Biochemist: The target is the SUKH-3 immunity protein of a toxin-antitoxin system from Actinomycetes: MTTQDPRADVEGLLALPFPQEQEREGDRTSGPGYHVRVLRASRDFWDDPDAEVVEAAEAEIGAAFRGLAEALTARWGEPEQVDLTPYLHDEPFEPPLAEPSDQREPRGQDPVPEPIDLLCMLSSTMLLWRRPDEGRWVCLAVGQHDREFPIELLAAVGEAPIPRGPAS

The starting binder is a nanobody: EVQLVESGGGLVQPGGSLTLSCAASGSTSSIRIIAWYRQAPGKKRELVAGINVLPRADYMDSVKGRFTISRDNAKNSVYLQMNSLRAEDTAVYYCAAQVKVRSSDYLYWGQGTLVTVSS

Backbone model:
Amino acid sequence: MTTQDPRADVEGLLALPFPQEQEREGDRTSGPGYHVRVLRASRDFWDDPDAEVVEAAEAEIGAAFRGLAEALTARWGEPEQVDLTPYLHDEPFEPPLAEPSDQREPRGQDPVPEPIDLLCMLSSTMLLWRRPDEGRWVCLAVGQHDREFPIELLAAVGEAPIPRGPAS
Amino acid sequence: EVQLVESGGGLVQPGGSLTLSCAASGSTSSIRIIAWYRQAPGKKRELVAGINVLPRADYMDSVKGRFTISRDNAKNSVYLQMNSLRAEDTAVYYCAAQVKVRSSDYLYWGQGTLVTVSS
Repeated sequence: MTTQDPRADVEGLLALPFPQEQEREGDRTSGPGYHVRVLRASRDFWDDPDAEVVEAAEAEIGAAFRGLAEALTARWGEPEQVDLTPYLHDEPFEPPLAEPSDQREPRGQDPVPEPIDLLCMLSSTMLLWRRPDEGRWVCLAVGQHDREFPIELLAAVGEAPIPRGPAS
Repeated sequence: EVQLVESGGGLVQPGGSLTLSCAASGSTSSIRIIAWYRQAPGKKRELVAGINVLPRADYMDSVKGRFTISRDNAKNSVYLQMNSLRAEDTAVYYCAAQVKVRSSDYLYWGQGTLVTVSS
């Protein structure tokens, strides 16, 4: 019996125990309290193809994202849409005066737990389903490492509470 | 800001192996990708391999199967293992860090390390 159903892949990920240290197995990266998995990937773009080829790949991954989101919504109810941008750090440079590591810059966020810290580096938004009976949450996102790399449909599971961003 | 220091370049015979290292320091928590680029004399700089925060690695076609990029988060370091080296791999290799923050993306470069593949 082969399961080619991405919904089953997400449910399997939700059930999977968290390892004590970060590990990678195939398309899954996991660690304490989290899993992140690439469910589907487009072709890469190392050959710098025409815009139409890139747009077709975006449409392919977008359709897969929407189909899976609909299936999970039918099972788990409406997701939250979460903007991941607020979880990014502020500008990386220091002021010239060797500023103390004072966090007085606009502190819009508490420390960011995994997998949110990883996801905000890959995608700007995610759909989130909270699973209180499992003590976990599940999300879907579309991300890309860089323009030469495949566009990816990502699923992630976490258990740490998601901190409120500045808009909360 | 991010500072990058490469090491491990040198002279090697065809078919040989070399390991390049890239040590990152400074504001490293916002690094999205660390990548290796190379530039041969008279040629444009090209992206060779990259590794992200997951980590996931990807490679240009001509080095797949011969080069492996890896990272050690505890040391804030990225490595490029280069096996089965060919004369065409001769270049200055640069480590680069792509940093993603709320306001923008930034690209930081190391100074480069020379790899020469010659008999």

Where do they meet?

Structural biologist: Every structure and binding outcome here is predicted, and none is measured. Numbering runs sequentially along each chain, with no antibody scheme. The binder's CDR2 covers a hydrophobic target patch of V36, L118 and L122, near acidic D27 and E152. CDR1 meets target H145, CDR3 follows the target loop from L88 to P92, and the framework reaches target W46.

Biochemist: What happens with R56->D and A57->W in CDR2?

Structural biologist: Binder R56 forms salt bridges with target D27 and E152 and lies against R24 and V38, while binder A57 has no consistent contact. Predicted affinity is lower, and the variant cannot be placed reliably. Aspartate probably repels the two acidic partners, though the tryptophan may contribute. The start remains the running best.

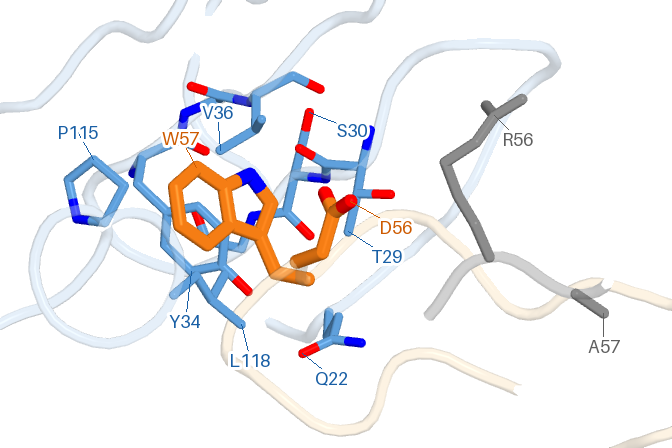
R56->D and A57->W are overlaid on the earlier pose near target T29, V36 and L118, with old side chains gray, new ones orange and target residues blue. In every panel, a dashed line is a polar contact in that particular model; some don't hold up in repeat predictions, and the text doesn't count them.

Biochemist: And R102->Y with Y106->F in CDR3?

Structural biologist: Binder R102 hydrogen-bonds to the target backbone at P86, L88 and H89 and pairs with D90. Binder Y106 hydrogen-bonds to target E91 and touches P92. The pair is predicted to impair binding. No dependable pose emerges, but losing either the arginine's charged group or the hydroxyl at 106 could loosen the hold on this loop.

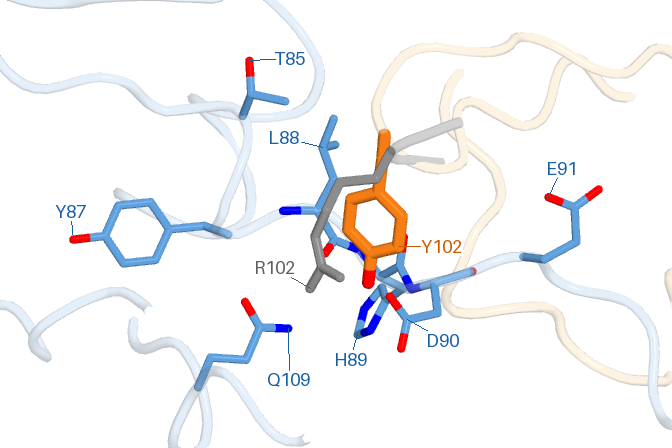
R102->Y is overlaid on the earlier pose beside target L88, H89 and D90.

Biochemist: What about P55->E?

Structural biologist: The backbone of this CDR2 proline hydrogen-bonds to target R24. Predicted affinity is higher, so the variant becomes the running best. Binder E55 hydrogen-bonds to target Q22, which loses its bond to binder L54, and binder V53 gains contact with target L122. Removing the proline ring may let the loop settle, and an acid plausibly suits the neighborhood of target R24.

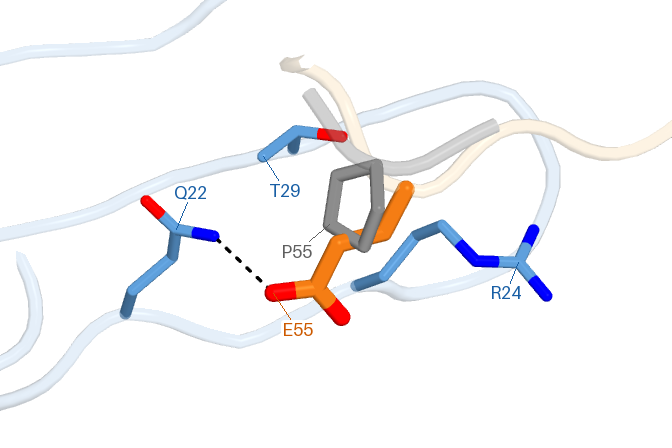
P55->E is shown with target Q22, R24 and T29.

Biochemist: How does S30->A in CDR1 compare?

Structural biologist: The serine only grazes target H89 and M121. Predicted affinity is essentially unchanged, and the swap is not kept. Alanine still brushes M121, while binder I33 loses a contact with target F149. The hydroxyl seems to contribute little at this edge.

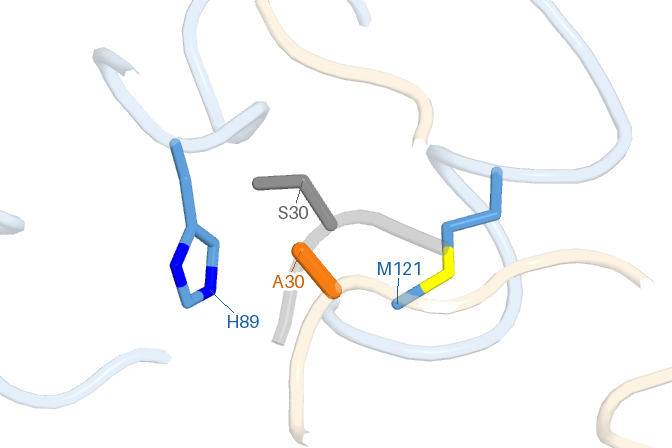
S30->A is shown beside target H89 and M121.

Biochemist: What does R102->Y do by itself?

Structural biologist: In the running best, that arginine still bonds to the target backbone at P86, L88 and H89 and bridges to D90. Predicted affinity is far lower, with no reliable pose. This isolates the arginine's importance, probably because tyrosine replaces neither its charge nor its several hydrogen-bond donors. The earlier pair had a different parent, so it cannot show that Y106->F softens the loss.

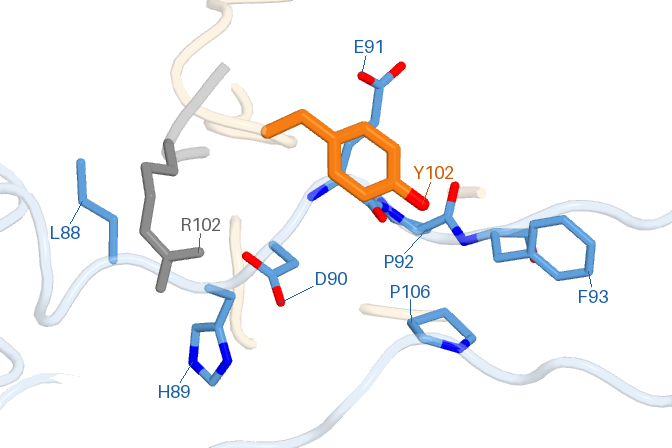
R102->Y is overlaid on the earlier pose along target L88 through F93.

Biochemist: Suppose R32->E in CDR1 comes with L54->W in CDR2?

Structural biologist: Binder R32 touches target M121 and bonds to the backbone of H145. Binder L54 nestles among target T29, V36, L118 and L122, with a backbone hydrogen bond to T29. These swaps are predicted to impair binding severely, and the new contacts are uncertain. Tryptophan may crowd the patch, or glutamate may sit badly near target D146.

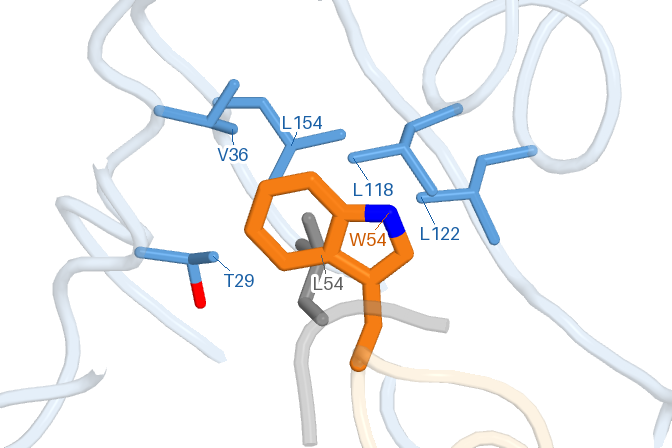
L54->W is shown among target T29, V36, L118 and L122.

Biochemist: And L54->V together with S29->H?

Structural biologist: The leucine occupies that same patch, while S29 in CDR1 skims target H89 and M121. Predicted affinity is much lower, and no arrangement is trustworthy. Valine may be too short to reach across the patch, although the histidine's effect cannot be separated.

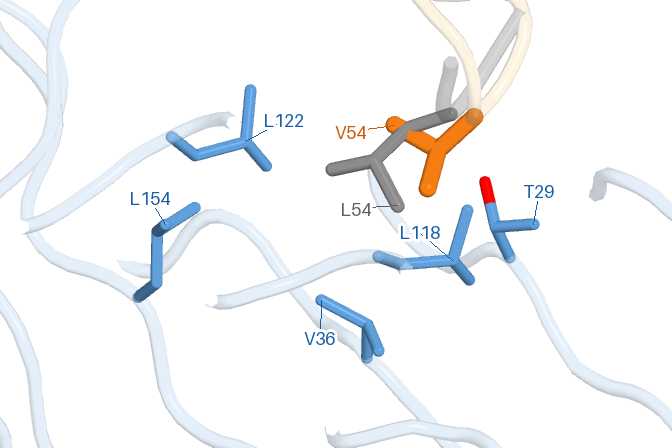
L54->V is overlaid on the earlier pose near target V36, L118 and L122.

Biochemist: How do V101->L and D105->V fare in CDR3?

Structural biologist: Binder V101 lies along target H89, D90, E91 and P92, and binder D105 has no lasting contact. The pair is predicted to improve binding, and both swaps join E55 in the running best. L101 touches target H89, E91 and P92, while V105 still has no regular partner. Binder R56 and D58 gain packing against target E152 and D44 respectively, and binder I33 loses target F149. The contacts offer no clear explanation, though shedding a negative charge near an acidic target might help.

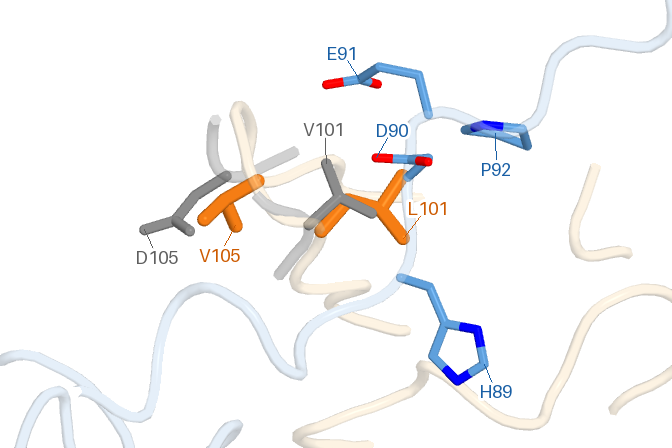
V101->L and D105->V are shown with target H89, D90, E91 and P92.

Biochemist: What about R32->W and I33->Q in CDR1?

Structural biologist: Binder R32 now touches target M121 and H145 and bonds to both backbones. Binder I33 rests against target H145 and D146. Predicted affinity is lower. W32 keeps the M121 packing and the H145 bond, and Q33 hydrogen-bonds to H145 and D146, while binder R56 loses its packing against target E152. The new bonds may not repay the cost of taking glutamine out of water, or tryptophan may fit awkwardly.

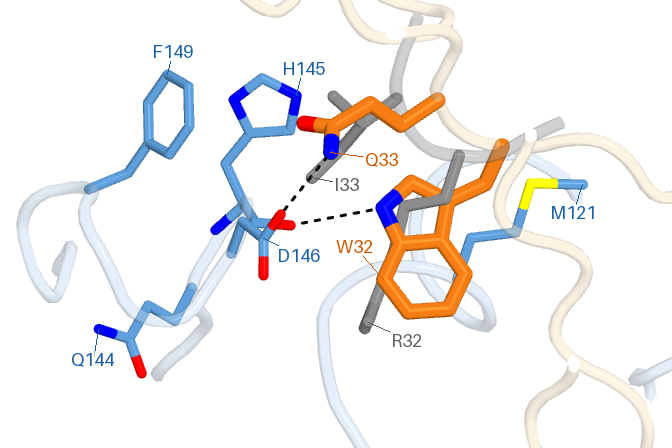
R32->W and I33->Q are shown with target M121, H145 and D146.

Biochemist: And R56->Y combined with K100->F?

Structural biologist: Binder R56 bridges to target D27 and E152, and K100 in CDR3 leans on target L88 and M121. This variant is predicted to impair binding greatly, leaving no convincing pose. Both swaps remove a positive charge, and tyrosine cannot form those salt bridges, which is a likely part of the cost.

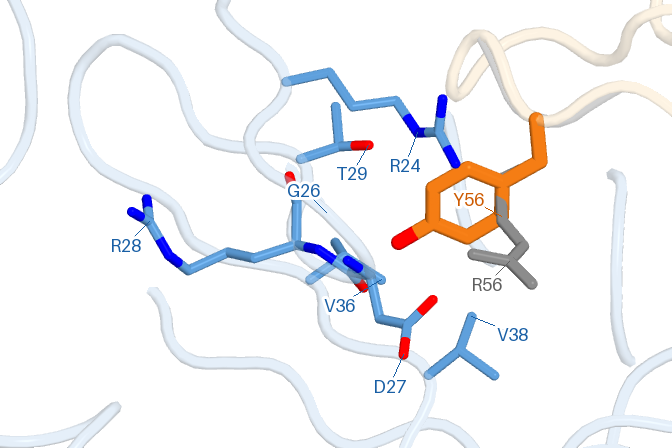
R56->Y is overlaid on the earlier pose near target R24, D27 and V38.

Biochemist: What comes of N52->E with R56->L in CDR2?

Structural biologist: Binder N52 touches and hydrogen-bonds to target H145, and R56 has its two acidic partners plus target V38. Predicted affinity is far lower, and the binder's placement is unresolved. Leucine could offer V38 a hydrophobic surface but cannot pair with the acids, while glutamate adds negative charge. Either could be responsible.

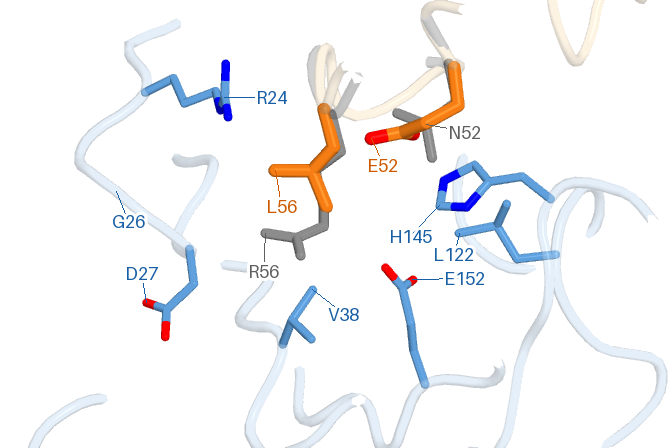
R56->L and N52->E are shown with target D27, V38, H145 and E152.

Biochemist: What about R32->A and I33->L?

Structural biologist: The arginine bonds to the backbones of target M121 and H145, and the isoleucine touches H145 and D146. Predicted affinity is higher, and both swaps enter the running best. A32 touches only target M121, while L33 lies against H145 and F149. Binder K100 gains a bond to the backbone of target C120, and binder R102 reaches target T85. Binder L54 loses target L118, and binder Q98 loses its bond to target D146. The long side chain at 32 is apparently dispensable here, and leucine may suit the two target rings, but neither swap can take sole credit.

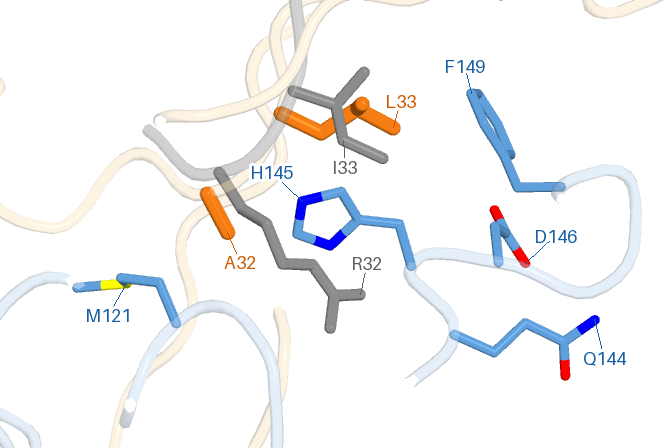
R32->A and I33->L are shown with target M121, H145 and F149.

Biochemist: How does G50->W in CDR2 turn out?

Structural biologist: The glycine makes only glancing contact with target F149. Predicted affinity is much lower. W50 does press against F149, binder L54 regains target L118, and binder K100 bonds to the backbone of target M121. However, binder L47, V53 and L54 lose target E148, L122 and T29 respectively. The large ring probably disturbs how its neighbors sit.

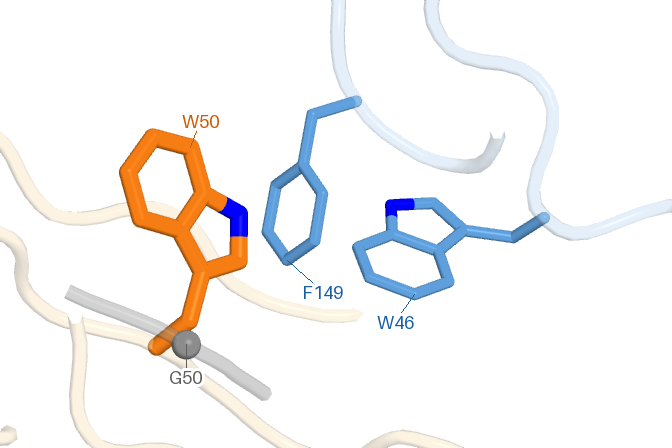
G50->W is shown with target W46 and F149.

Biochemist: And A32->F with L54->Y?

Structural biologist: Binder A32 touches target M121. Binder L54 contacts target T29, V36 and L122, and its backbone bonds to R24. The swaps are predicted to impair binding sharply, and the pose shifts. F32 spreads over target L118, M121, L122 and H145, while Y54 touches Q22, T29 and L118 and hydrogen-bonds to E114. CDR3 gains contacts too, but binder V53 loses target L118, M121 and L122. The rings appear to win their contacts by displacing that valine.

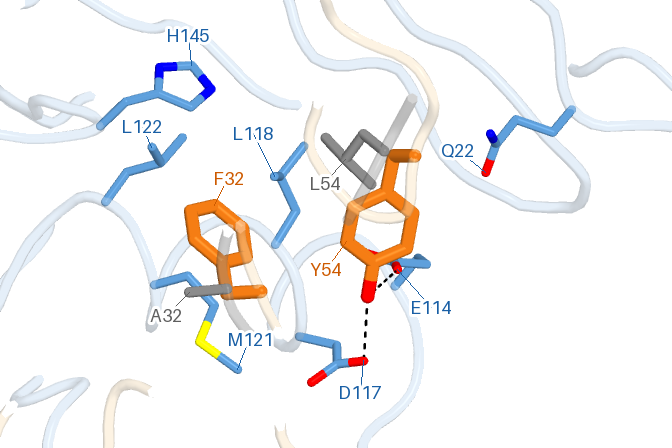
L54->Y and A32->F are shown near target E114, L118, M121 and L122, with the old binder overlaid on the new pose.

Biochemist: What happens with L33->H and Y59->I?

Structural biologist: Binder L33 sits against target H145 and F149, and the backbone of Y59 in CDR2 bonds to target W46. Predicted affinity is lower, so neither swap is kept. H33 trades the leucine's partners for packing and a hydrogen bond with target D146. I59 scarcely reaches W46, and binder K64 loses its salt bridge to target D44. Poorer contact with either aromatic region could explain it.

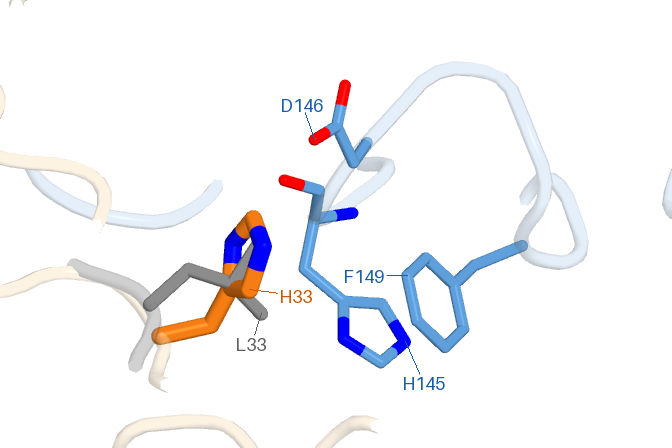
L33->H is shown with target H145, D146 and F149.

Biochemist: Which design is best overall?

Structural biologist: The one carrying R32->A, I33->L, P55->E, V101->L and D105->V. Its predicted affinity is far higher than the start's, and its interface is modelled with confidence: EVQLVESGGGLVQPGGSLTLSCAASGSTSSIALIAWYRQAPGKKRELVAGINVLERADYMDSVKGRFTISRDNAKNSVYLQMNSLRAEDTAVYYCAAQVKLRSSVYLYWGQGTLVTVSS

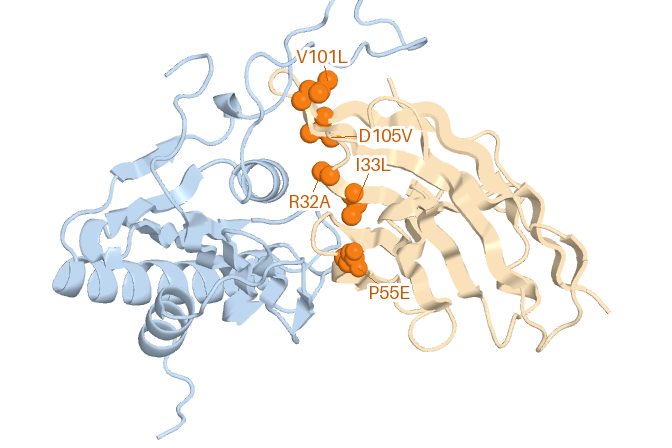
The whole final complex shows the target in pale blue and the binder in pale orange, with side chains that differ from the start as orange spheres.

Biochemist: So what does this target want from a binder?

Structural biologist: The predictions favor moderately sized hydrophobic side chains: binder V53 and L54 on the patch around target L122, and binder L33 against target H145 and F149, with alanine sufficient at 32. They favor arginine at binder 56 for target D27 and E152, and at 102 for the stretch from target T85 to D90, though only 102 is tested alone. Glutamate is preferred to proline at binder 55. The best model also has binder N52 bonded to target H145, binder K100 and L101 against target L88 and H89, and binder L47 and D58 through M60 around target W46.

They disfavor tryptophan in place of binder G50 and, judging from paired swaps, aromatic rings at 32 or 54, valine at 54, and polar replacements at 33. Extra contacts at one position count for little in these predictions when they unseat the neighboring hydrophobic packing.